# Fitting a Nanobody to a Strand Surface of Arginyl-tRNA Synthetase

The target is arginyl-tRNA synthetase from a member of the Flavobacteriaceae, possibly a single domain of it. This enzyme attaches arginine to its matching transfer RNA. The binder is a nanobody, a single antibody domain that contacts its target mainly through three loops, CDR1, CDR2 and CDR3. Residues are numbered sequentially along each chain shown, not by an antibody scheme.

Target sequence: MLLNVSYNRPKIKAKIDEEVGPAFSFMERIKMKGIGSGKLFITSTSIEIHNLLILDSYLNTCGIEIRPKGIIVIFRSILETYALVIPYYKLNLYKGKAEKYSIYRDHYFIKVKANIPRIHKFMKKVSSYKAQHLDSFNRS

Starting binder sequence: QVQLQESGGGLVQPGGSLRLSCAASGSLDDEDILGWYRQPPGKQREWVATIFNEDDTSYADSVKGRFAISRDNAKNTVYLQMNDLKPEDTAVYYCNAATDSGHSWGQGTQVTVSS

Backbone model:
Amino acid sequence: MLLNVSYNRPKIKAKIDEEVGPAFSFMERIKMKGIGSGKLFITSTSIEIHNLLILDSYLNTCGIEIRPKGIIVIFRSILETYALVIPYYKLNLYKGKAEKYSIYRDHYFIKVKANIPRIHKFMKKVSSYKAQHLDSFNRS
Amino acid sequence: QVQLQESGGGLVQPGGSLRLSCAASGSLDDEDILGWYRQPPGKQREWVATIFNEDDTSYADSVKGRFAISRDNAKNTVYLQMNDLKPEDTAVYYCNAATDSGHSWGQGTQVTVSS
């Protein structure tokens, strides 16, 4: 689900929280040693995201935020902020051969550079939380 | 840069089947993402199917269970097997490749489902 999140609209926030859960509390974020990827450089995307990004002539970057039931991939184009909202049951995360990670939901995807160890560690964290969530979901 | 050419379109009766092929030439990486889109008469181009790494696939709800995307990396070819075709599947079908250089499109192949 690709959303424009520029204007902090309550209906959009509610839709995100329903899909991937509410933001983690301050104490939860400390226990998790952070929930964000930091800046990631985009190498390719699905056409819908590509058409937004080509409107901006500079660095194409995104960030990932971990949520209780999935992730949010956040990027900007021309002063607006967009979110690709991905629940864990729809999340595909693959490490490519050329030090890249691919993040997929349905036909939406974003590939990012994995040129430093911090990115690999973060992606392993996401994979771990996905596995934990799907295991607990199947038991509940 | 990648060049794509579709083939296998044609006229078919409802309930019939077609197999589309898309041959890629040029610099296609086996990790590039390939897909099929279609443009029905008088409508905007819409997504049909995507194939990611190896056999990881995704489908539009309107074609799920009837269409199957596959790829042969040795032949640089992506396929769309279309079964149980319906009149609403009538469209020009386009192959798409997403590479680090951006998106490449084929010229399209017409599929017409009519009795």

The starting design lies mostly across target strands, reaching a short helix and nearby loops. From CDR1, binder Asp30 forms a salt bridge with target Lys97, Glu31 reaches Gly96, Lys97 and Lys111, and Ile33 rests on Phe109. From CDR2, Phe52 covers Tyr104, His107 and Phe109, while Ser58 hydrogen-bonds to the backbone of Asp106. From CDR3, Asp100 pairs with Lys100, Ala98 touches Phe109, and His103 hydrogen-bonds to the backbone of Thr45 and Ile47. Framework residues Tyr37, Trp47 and Trp105 add contacts at the edges.

Every structure and every effect below is computed, by comparing modelled interfaces, and none is measured. Each round tests one or two replacements on the template, the best design so far.

Round 1. Introduced into the template, I33F and D56Q together produce a predicted gain in binding to the target. At position 33 in CDR1, isoleucine touches only target Phe109; phenylalanine reaches Ser102 and Tyr104 as well. At position 56 in CDR2, both aspartate and glutamine make only slight contact with Tyr104. Nearby, binder Phe52 leaves Phe109 and meets Tyr94, to which Asn53 now hydrogen-bonds. The larger aromatic side chain probably suits this partly aromatic patch, though the pair is tested only together. Both replacements are carried forward into the template.

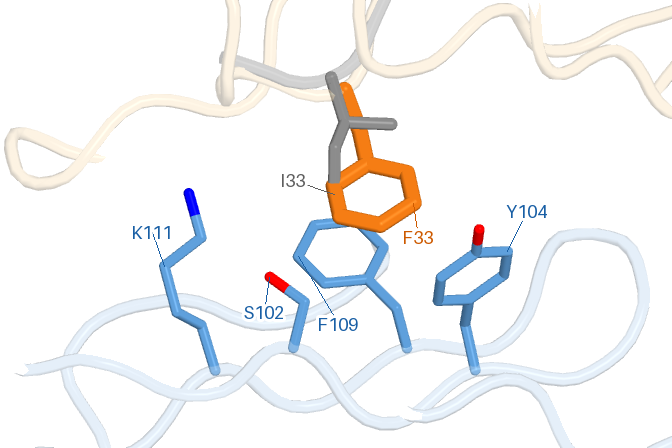
Close-up of I33F, with the old side chain in gray, the new one in orange and target residues Ser102, Tyr104, Phe109 and Lys111 in blue. Dashes in these pictures mark polar contacts in a single prediction; the discussion ignores those that don't recur across predictions.

Round 2. Under D100Q, the interface with the target is predicted to become weaker. Position 100 lies in CDR3, where the template's aspartate forms a salt bridge with target Lys100. Glutamine keeps only a light touch on Lys100 and Thr43. The likely reason is charge: glutamine is polar but neutral, so it cannot replace the ionic pairing. The hydrogen bond from binder Asn53 to Tyr94 also disappears, while Phe33 gains contact with Lys111. The template keeps Asp100.

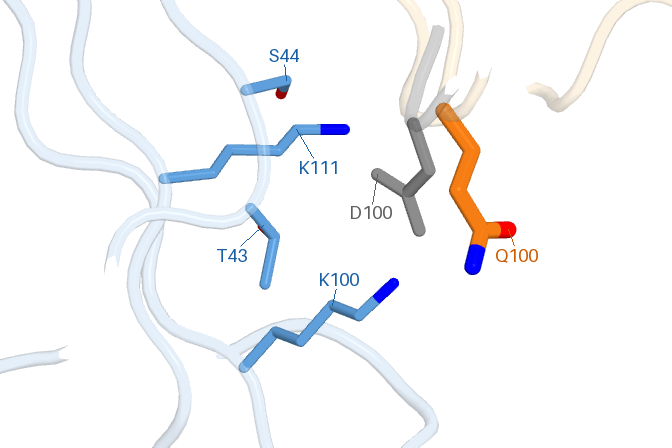
Close-up of D100Q beside target residues Thr43, Ser44, Lys100 and Lys111.

Round 3. Predicted binding strength for the variant carrying F33L and T50V seems lower than for the template. In CDR1, leucine still rests on target Tyr104 and Phe109 but loses the phenylalanine's contact with Ser102. In CDR2, valine at position 50 packs against His107, which threonine only grazes. Binder Glu31 also shifts: it gains a salt bridge with Lys111 and a backbone hydrogen bond to Tyr104, but gives up its hydrogen bond to the backbone of Lys97. Leucine's lack of an aromatic ring may matter, but the pair cannot be separated here. The template is unchanged.

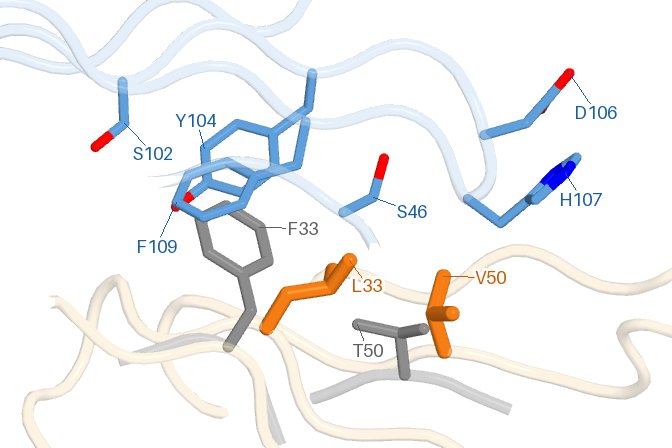
Close-up of F33L and T50V with target residues Ser46, Ser102, Tyr104, Asp106, His107 and Phe109.

Round 4. Introduced into the template, S58K and D100Y together produce a large predicted loss in binding to the target. In the template, CDR2 Ser58 packs against target Asp106 and hydrogen-bonds to its backbone, while CDR3 Asp100 holds its salt bridge with Lys100. The variant's placement is too uncertain for its new contacts to be read. Tyrosine has no negative charge to offer Lys100, which may contribute, but the share owed to each replacement stays unknown. Neither is adopted.

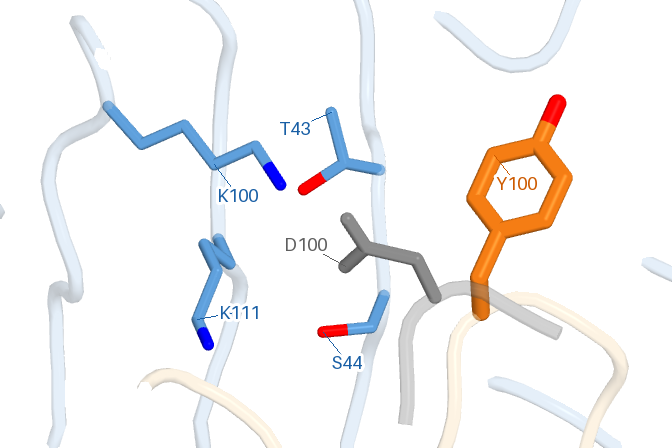
Close-up of D100Y, laid onto the earlier design's pose, with target residues Thr43, Ser44, Lys100 and Lys111.

Round 5. Under F52D, the interface with the target is predicted to become much weaker. Position 52 is in CDR2, and the template's phenylalanine packs against target Tyr94 and Tyr104. Aspartate is small and charged, so it probably cannot restore that hydrophobic contact with the two tyrosines. The model offers no dependable arrangement for the variant, which leaves its actual contacts open. Phe52 stays.

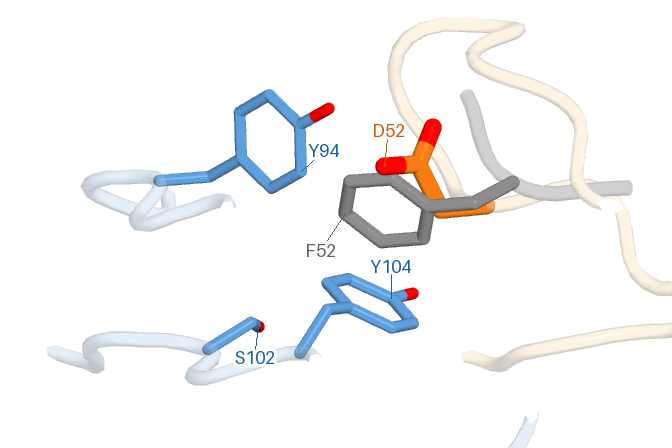
Close-up of F52D with target residues Tyr94, Ser102 and Tyr104.

Round 6. Predicted binding strength for the F33D variant seems lower than for the template. This replacement puts a negative charge in CDR1 where the phenylalanine touches target Ser102, Tyr104 and Phe109. The aspartate is far from idle: it forms a salt bridge with Lys111, hydrogen-bonds to Tyr104 and still touches Phe109. Even so, the contact with Ser102 goes, as do binder Phe52's packing on Tyr94 and Ser58's hydrogen bond to Asp106. The new polar contacts apparently do not repay the loss of a large hydrophobic side chain. Phe33 remains in the template.

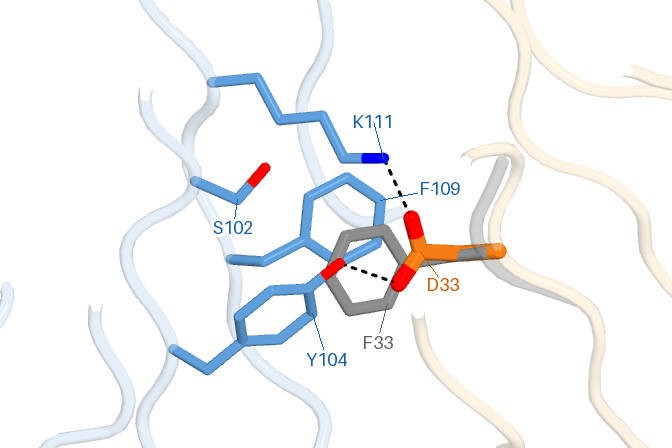
Close-up of F33D among target residues Ser102, Tyr104, Phe109 and Lys111.

Round 7. Introduced into the template, N53L and A98Q together produce a predicted loss in binding to the target. In CDR2, asparagine both packs against target Tyr94 and hydrogen-bonds to it; leucine keeps only the packing, since its side chain cannot hydrogen-bond. In CDR3, glutamine at position 98 stays on Phe109, just as alanine does. New contacts appear elsewhere, including hydrogen bonds from binder Glu31 to Tyr94 and from Tyr37 to Glu48. The lost hydrogen bond is one plausible cause, but A98Q may share the blame. Both original residues are kept.

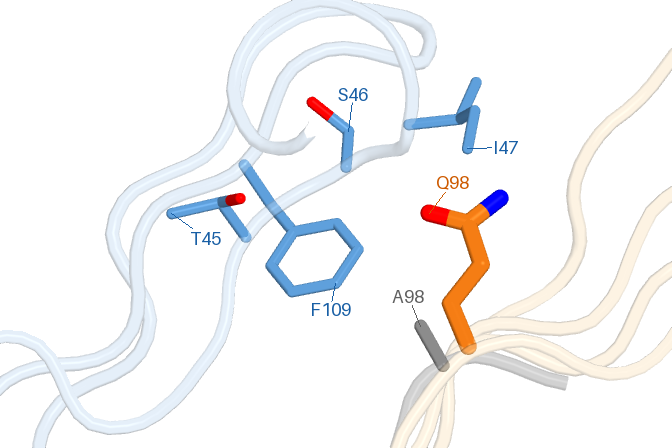
Close-up of A98Q with target residues Thr45, Ser46, Ile47 and Phe109.

Round 8. Under H103M, the interface with the target is predicted to become much weaker. His103, in CDR3, hydrogen-bonds to the backbone of target Thr45 and Ile47 while packing against Ser46, Ile47 and His50. Methionine still covers Ile47 and His50, but both hydrogen bonds and the contact with Ser46 are gone. The replacement exchanges a polar ring for a flexible hydrophobic chain, so the missing hydrogen bonds are the likeliest explanation. Binder Asn53 also loses its hydrogen bond to Tyr94. The template retains His103.

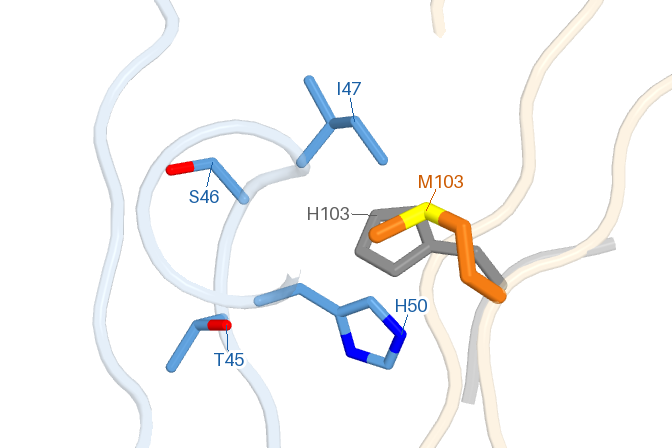
Close-up of H103M with target residues Thr45, Ser46, Ile47 and His50.

Round 9. Predicted binding strength for the variant with F33R and S58N seems far lower than for the template. The first replacement removes the CDR1 phenylalanine from target Ser102, Tyr104 and Phe109; the second alters the CDR2 serine that bonds to the backbone of Asp106. No reliable pose emerges, so the fate of either contact is unknown. Arginine brings a positive charge to a neighborhood that includes Lys111, a possible source of repulsion, though S58N could also contribute. The template stands.

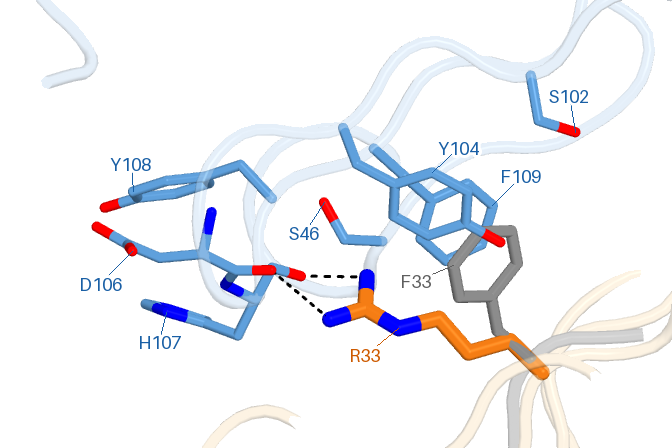
Close-up of F33R with target residues Ser46, Ser102, Tyr104, Asp106, His107, Tyr108 and Phe109.

Round 10. Introduced into the template, F33W and D100W together produce a large predicted loss in binding to the target. One tryptophan replaces the CDR1 phenylalanine on target Ser102, Tyr104 and Phe109, and the other replaces the CDR3 aspartate paired with Lys100. The modelled position of this variant cannot be trusted in detail. D100W certainly removes the negative charge that Lys100 pairs with, a probable cost, so the result does not show whether tryptophan alone would be tolerated at position 33. Neither replacement is carried forward.

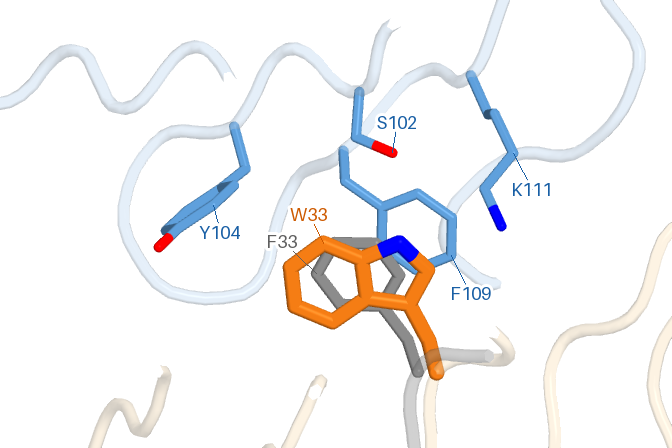
Close-up of F33W with target residues Ser102, Tyr104, Phe109 and Lys111.

Round 11. Under E31V and S58G, the interface with the target is predicted to become much weaker. Glu31, in CDR1, packs against target Tyr94, Gly96 and Lys97, and its side chain hydrogen-bonds to the backbone of Lys97; its own backbone bonds to Lys111. Valine has no polar group in its side chain to renew the Lys97 bond, which may explain part of the loss. Glycine likewise removes the CDR2 serine's side chain beside Asp106. The predicted pose is too unsure to divide the effect between them, and the template keeps both residues.

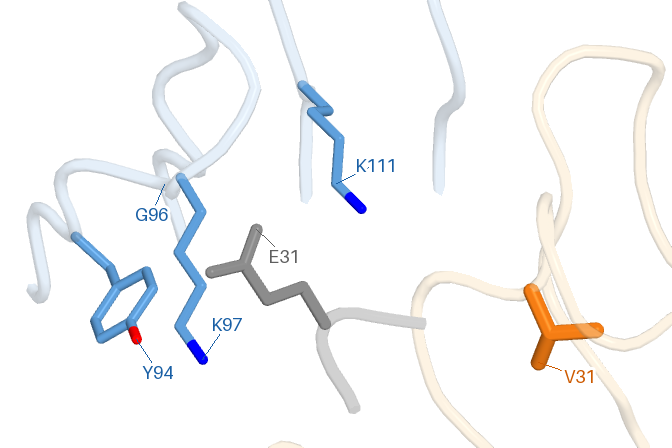
Close-up of E31V, laid onto the earlier design's pose, with target residues Tyr94, Gly96, Lys97 and Lys111.

Round 12. Predicted binding strength for the S58T variant seems about level with the template. In CDR2, serine packs against target Asp106 and hydrogen-bonds to its backbone. Threonine, a similarly small side chain with a hydroxyl group, keeps the packing but not the hydrogen bond. That bond therefore seems to contribute little by itself. With no clear gain, Ser58 stays in the template.

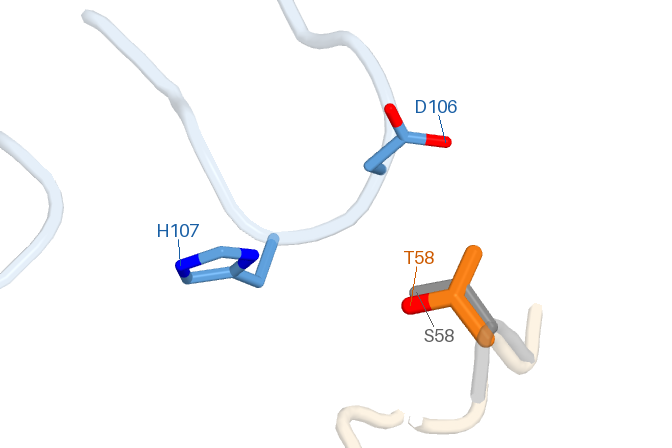
Close-up of S58T with target residues Asp106 and His107.

Round 13. Introduced into the template, S58D and G102R together produce a predicted loss in binding to the target. At position 58 in CDR2, aspartate still packs against target Asp106 but sets a second negative charge beside it, and the serine's hydrogen bond is gone. In CDR3, glycine at position 102 only brushes His50, and arginine finds no lasting partner. Repulsion between like charges is a reasonable explanation, although G102R may also play a part. The template does not change.

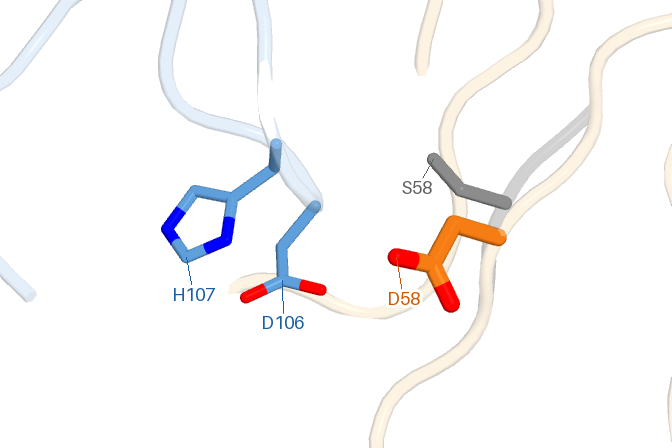
Close-up of S58D with target residues Asp106 and His107.

Round 14. Under F33L, now tested alone, the interface with the target is predicted to become much weaker. The CDR1 phenylalanine covers target Ser102, Tyr104 and Phe109. Leucine is hydrophobic too, but smaller and without an aromatic ring, so hydrophobicity alone is probably not enough here. The loss is larger than when the same replacement came with T50V, which hints that valine at position 50 was not the main problem. Since the pose is not dependable, its contacts cannot settle the matter. Phe33 stays.

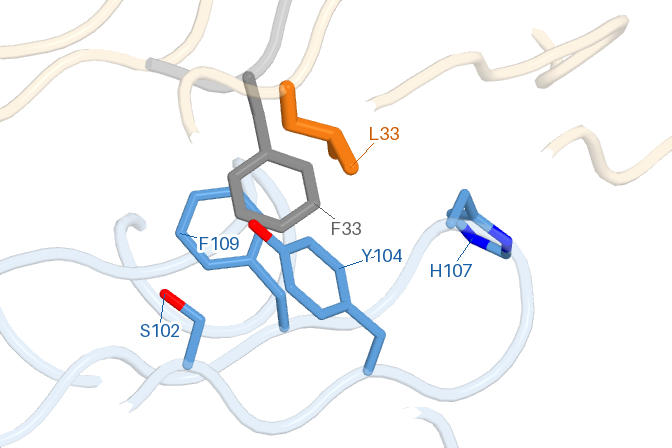
Close-up of F33L with target residues Ser102, Tyr104, His107 and Phe109.

Round 15. Predicted binding strength for the F52I variant seems higher than for the template. In CDR2, isoleucine keeps the phenylalanine's contacts with target Tyr94 and Tyr104. Around it, binder Glu31 gains a hydrogen bond to Tyr94, Gln56 packs against the same tyrosine, and Phe33 extends to Lys111. Ser58 loses its contacts with Asp106. A smaller hydrophobic side chain may leave the neighboring residues more room to settle. F52I joins the template.

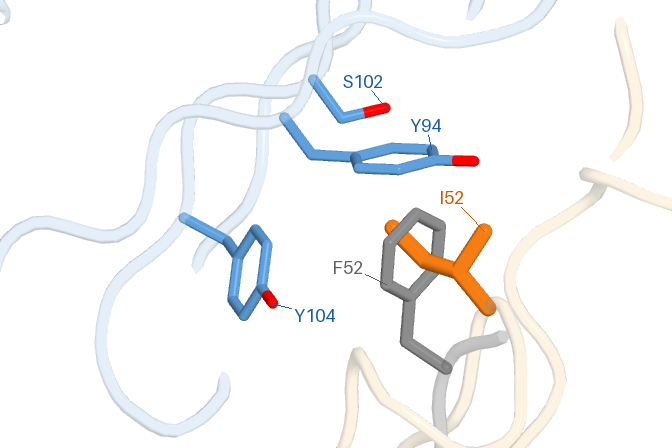
Close-up of F52I with target residues Tyr94, Ser102 and Tyr104.

Round 16. Introduced into the template, F33A produces a large predicted loss in binding to the target. The CDR1 phenylalanine now packs against target Ser102, Tyr104, Phe109 and Lys111. Alanine has only a methyl group, far too small to cover the same area, and this is the probable cause. The model finds no convincing placement from which to read replacement contacts. The template keeps its phenylalanine.

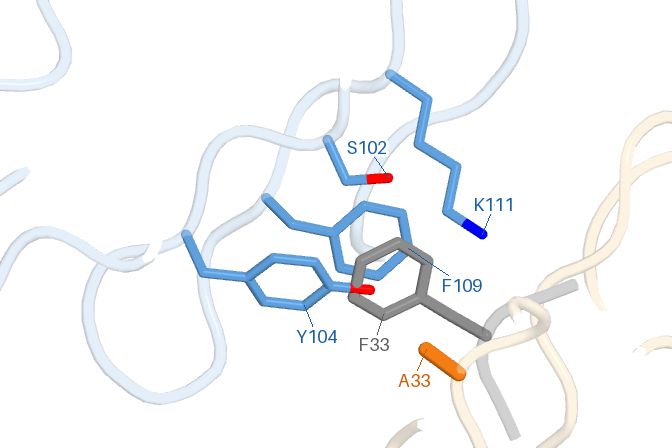
Close-up of F33A with target residues Ser102, Tyr104, Phe109 and Lys111.

Round 17. Under D30P, the interface with the target is predicted to become weaker. Asp30, in CDR1, pairs with target Lys97 in the starting design, but in the present template it has no lasting contact with the target. Proline has none either. The contacts therefore do not explain the loss; proline's restricted backbone might disturb the loop, but nothing here confirms it. Asp30 is retained.

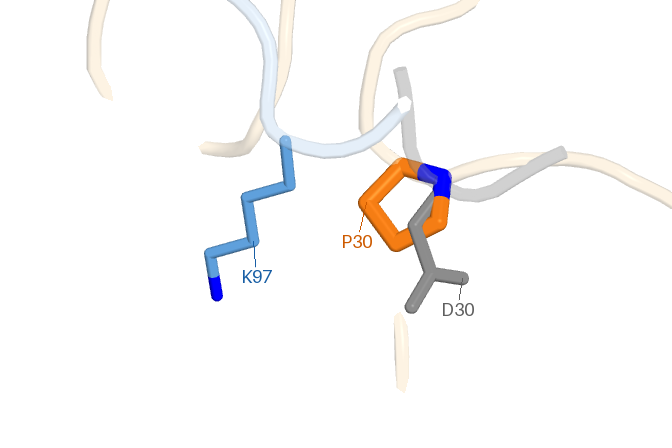
Close-up of D30P near target residue Lys97.

Round 18. Predicted binding strength for the variant with F33Q and T57S seems far lower than for the template. In CDR1, glutamine still touches target Phe109 and hydrogen-bonds to the backbone of His107, but the phenylalanine's contacts with Ser102, Tyr104 and Lys111 vanish. In CDR2, serine at position 57 loses threonine's faint touch on Tyr104. Binder Glu31 also lets go of Tyr94. A polar side chain seems a poor substitute for the aromatic one, with some doubt left by T57S. The template is retained.

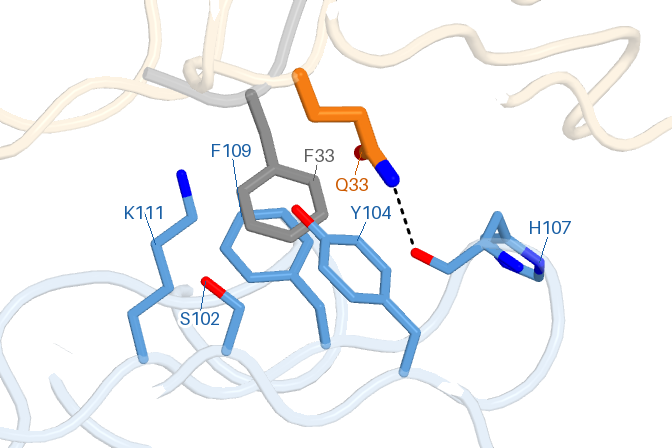
Close-up of F33Q with target residues Ser102, Tyr104, His107, Phe109 and Lys111.

The best design overall is the template from Round 15, which carries I33F, D56Q and F52I. It is predicted to bind better than the starting design, and its modelled interface earns moderate confidence.

Final binder sequence: QVQLQESGGGLVQPGGSLRLSCAASGSLDDEDFLGWYRQPPGKQREWVATIINEDQTSYADSVKGRFAISRDNAKNTVYLQMNDLKPEDTAVYYCNAATDSGHSWGQGTQVTVSS

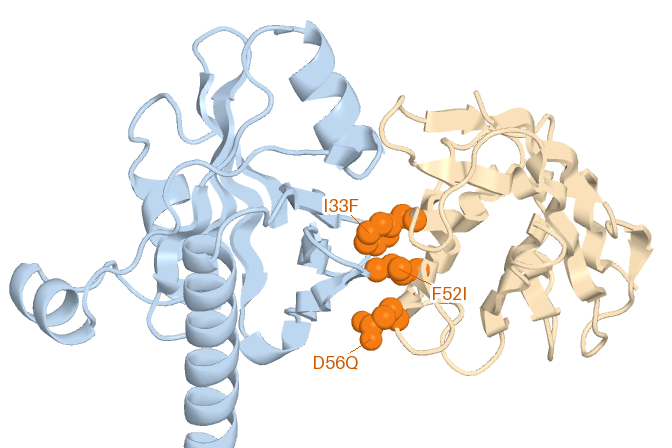
The whole final complex, with the target in pale blue, the binder in pale orange and the side chains that differ from the start as orange spheres.

What this target wants from a binder, so far as the predictions show, is a large aromatic side chain at the center, hydrophobic support beside it, and well-placed polar groups around them. Position 33 is the most thoroughly tested. Phenylalanine is favored against Ser102, Tyr104, Phe109 and Lys111, while leucine, alanine and aspartate each lose when tried alone. Arginine, glutamine and tryptophan lose only in company, so their verdicts are less certain.

Position 52 needs a hydrophobic side chain against Tyr94 and Tyr104; isoleucine is favored over phenylalanine, and aspartate should be avoided. Position 103 favors histidine, which can hydrogen-bond to the backbone of Thr45 and Ile47 as methionine cannot. Position 100 favors a negative charge facing Lys100: neutral glutamine loses alone, and the aromatic replacements lose in pairs.

Other lessons are more tentative. Glu31 and Asn53 make polar contacts that look worth keeping, but each was replaced only alongside another residue. Position 58 accepts serine or threonine, and its hydrogen bond to Asp106 appears dispensable; an added negative charge there is best avoided, though that too was tested in a pair. Gln56 contacts Tyr94 and Tyr104 in the final design, yet its own contribution was never isolated. Asp30 is better left alone, for reasons the contacts do not reveal.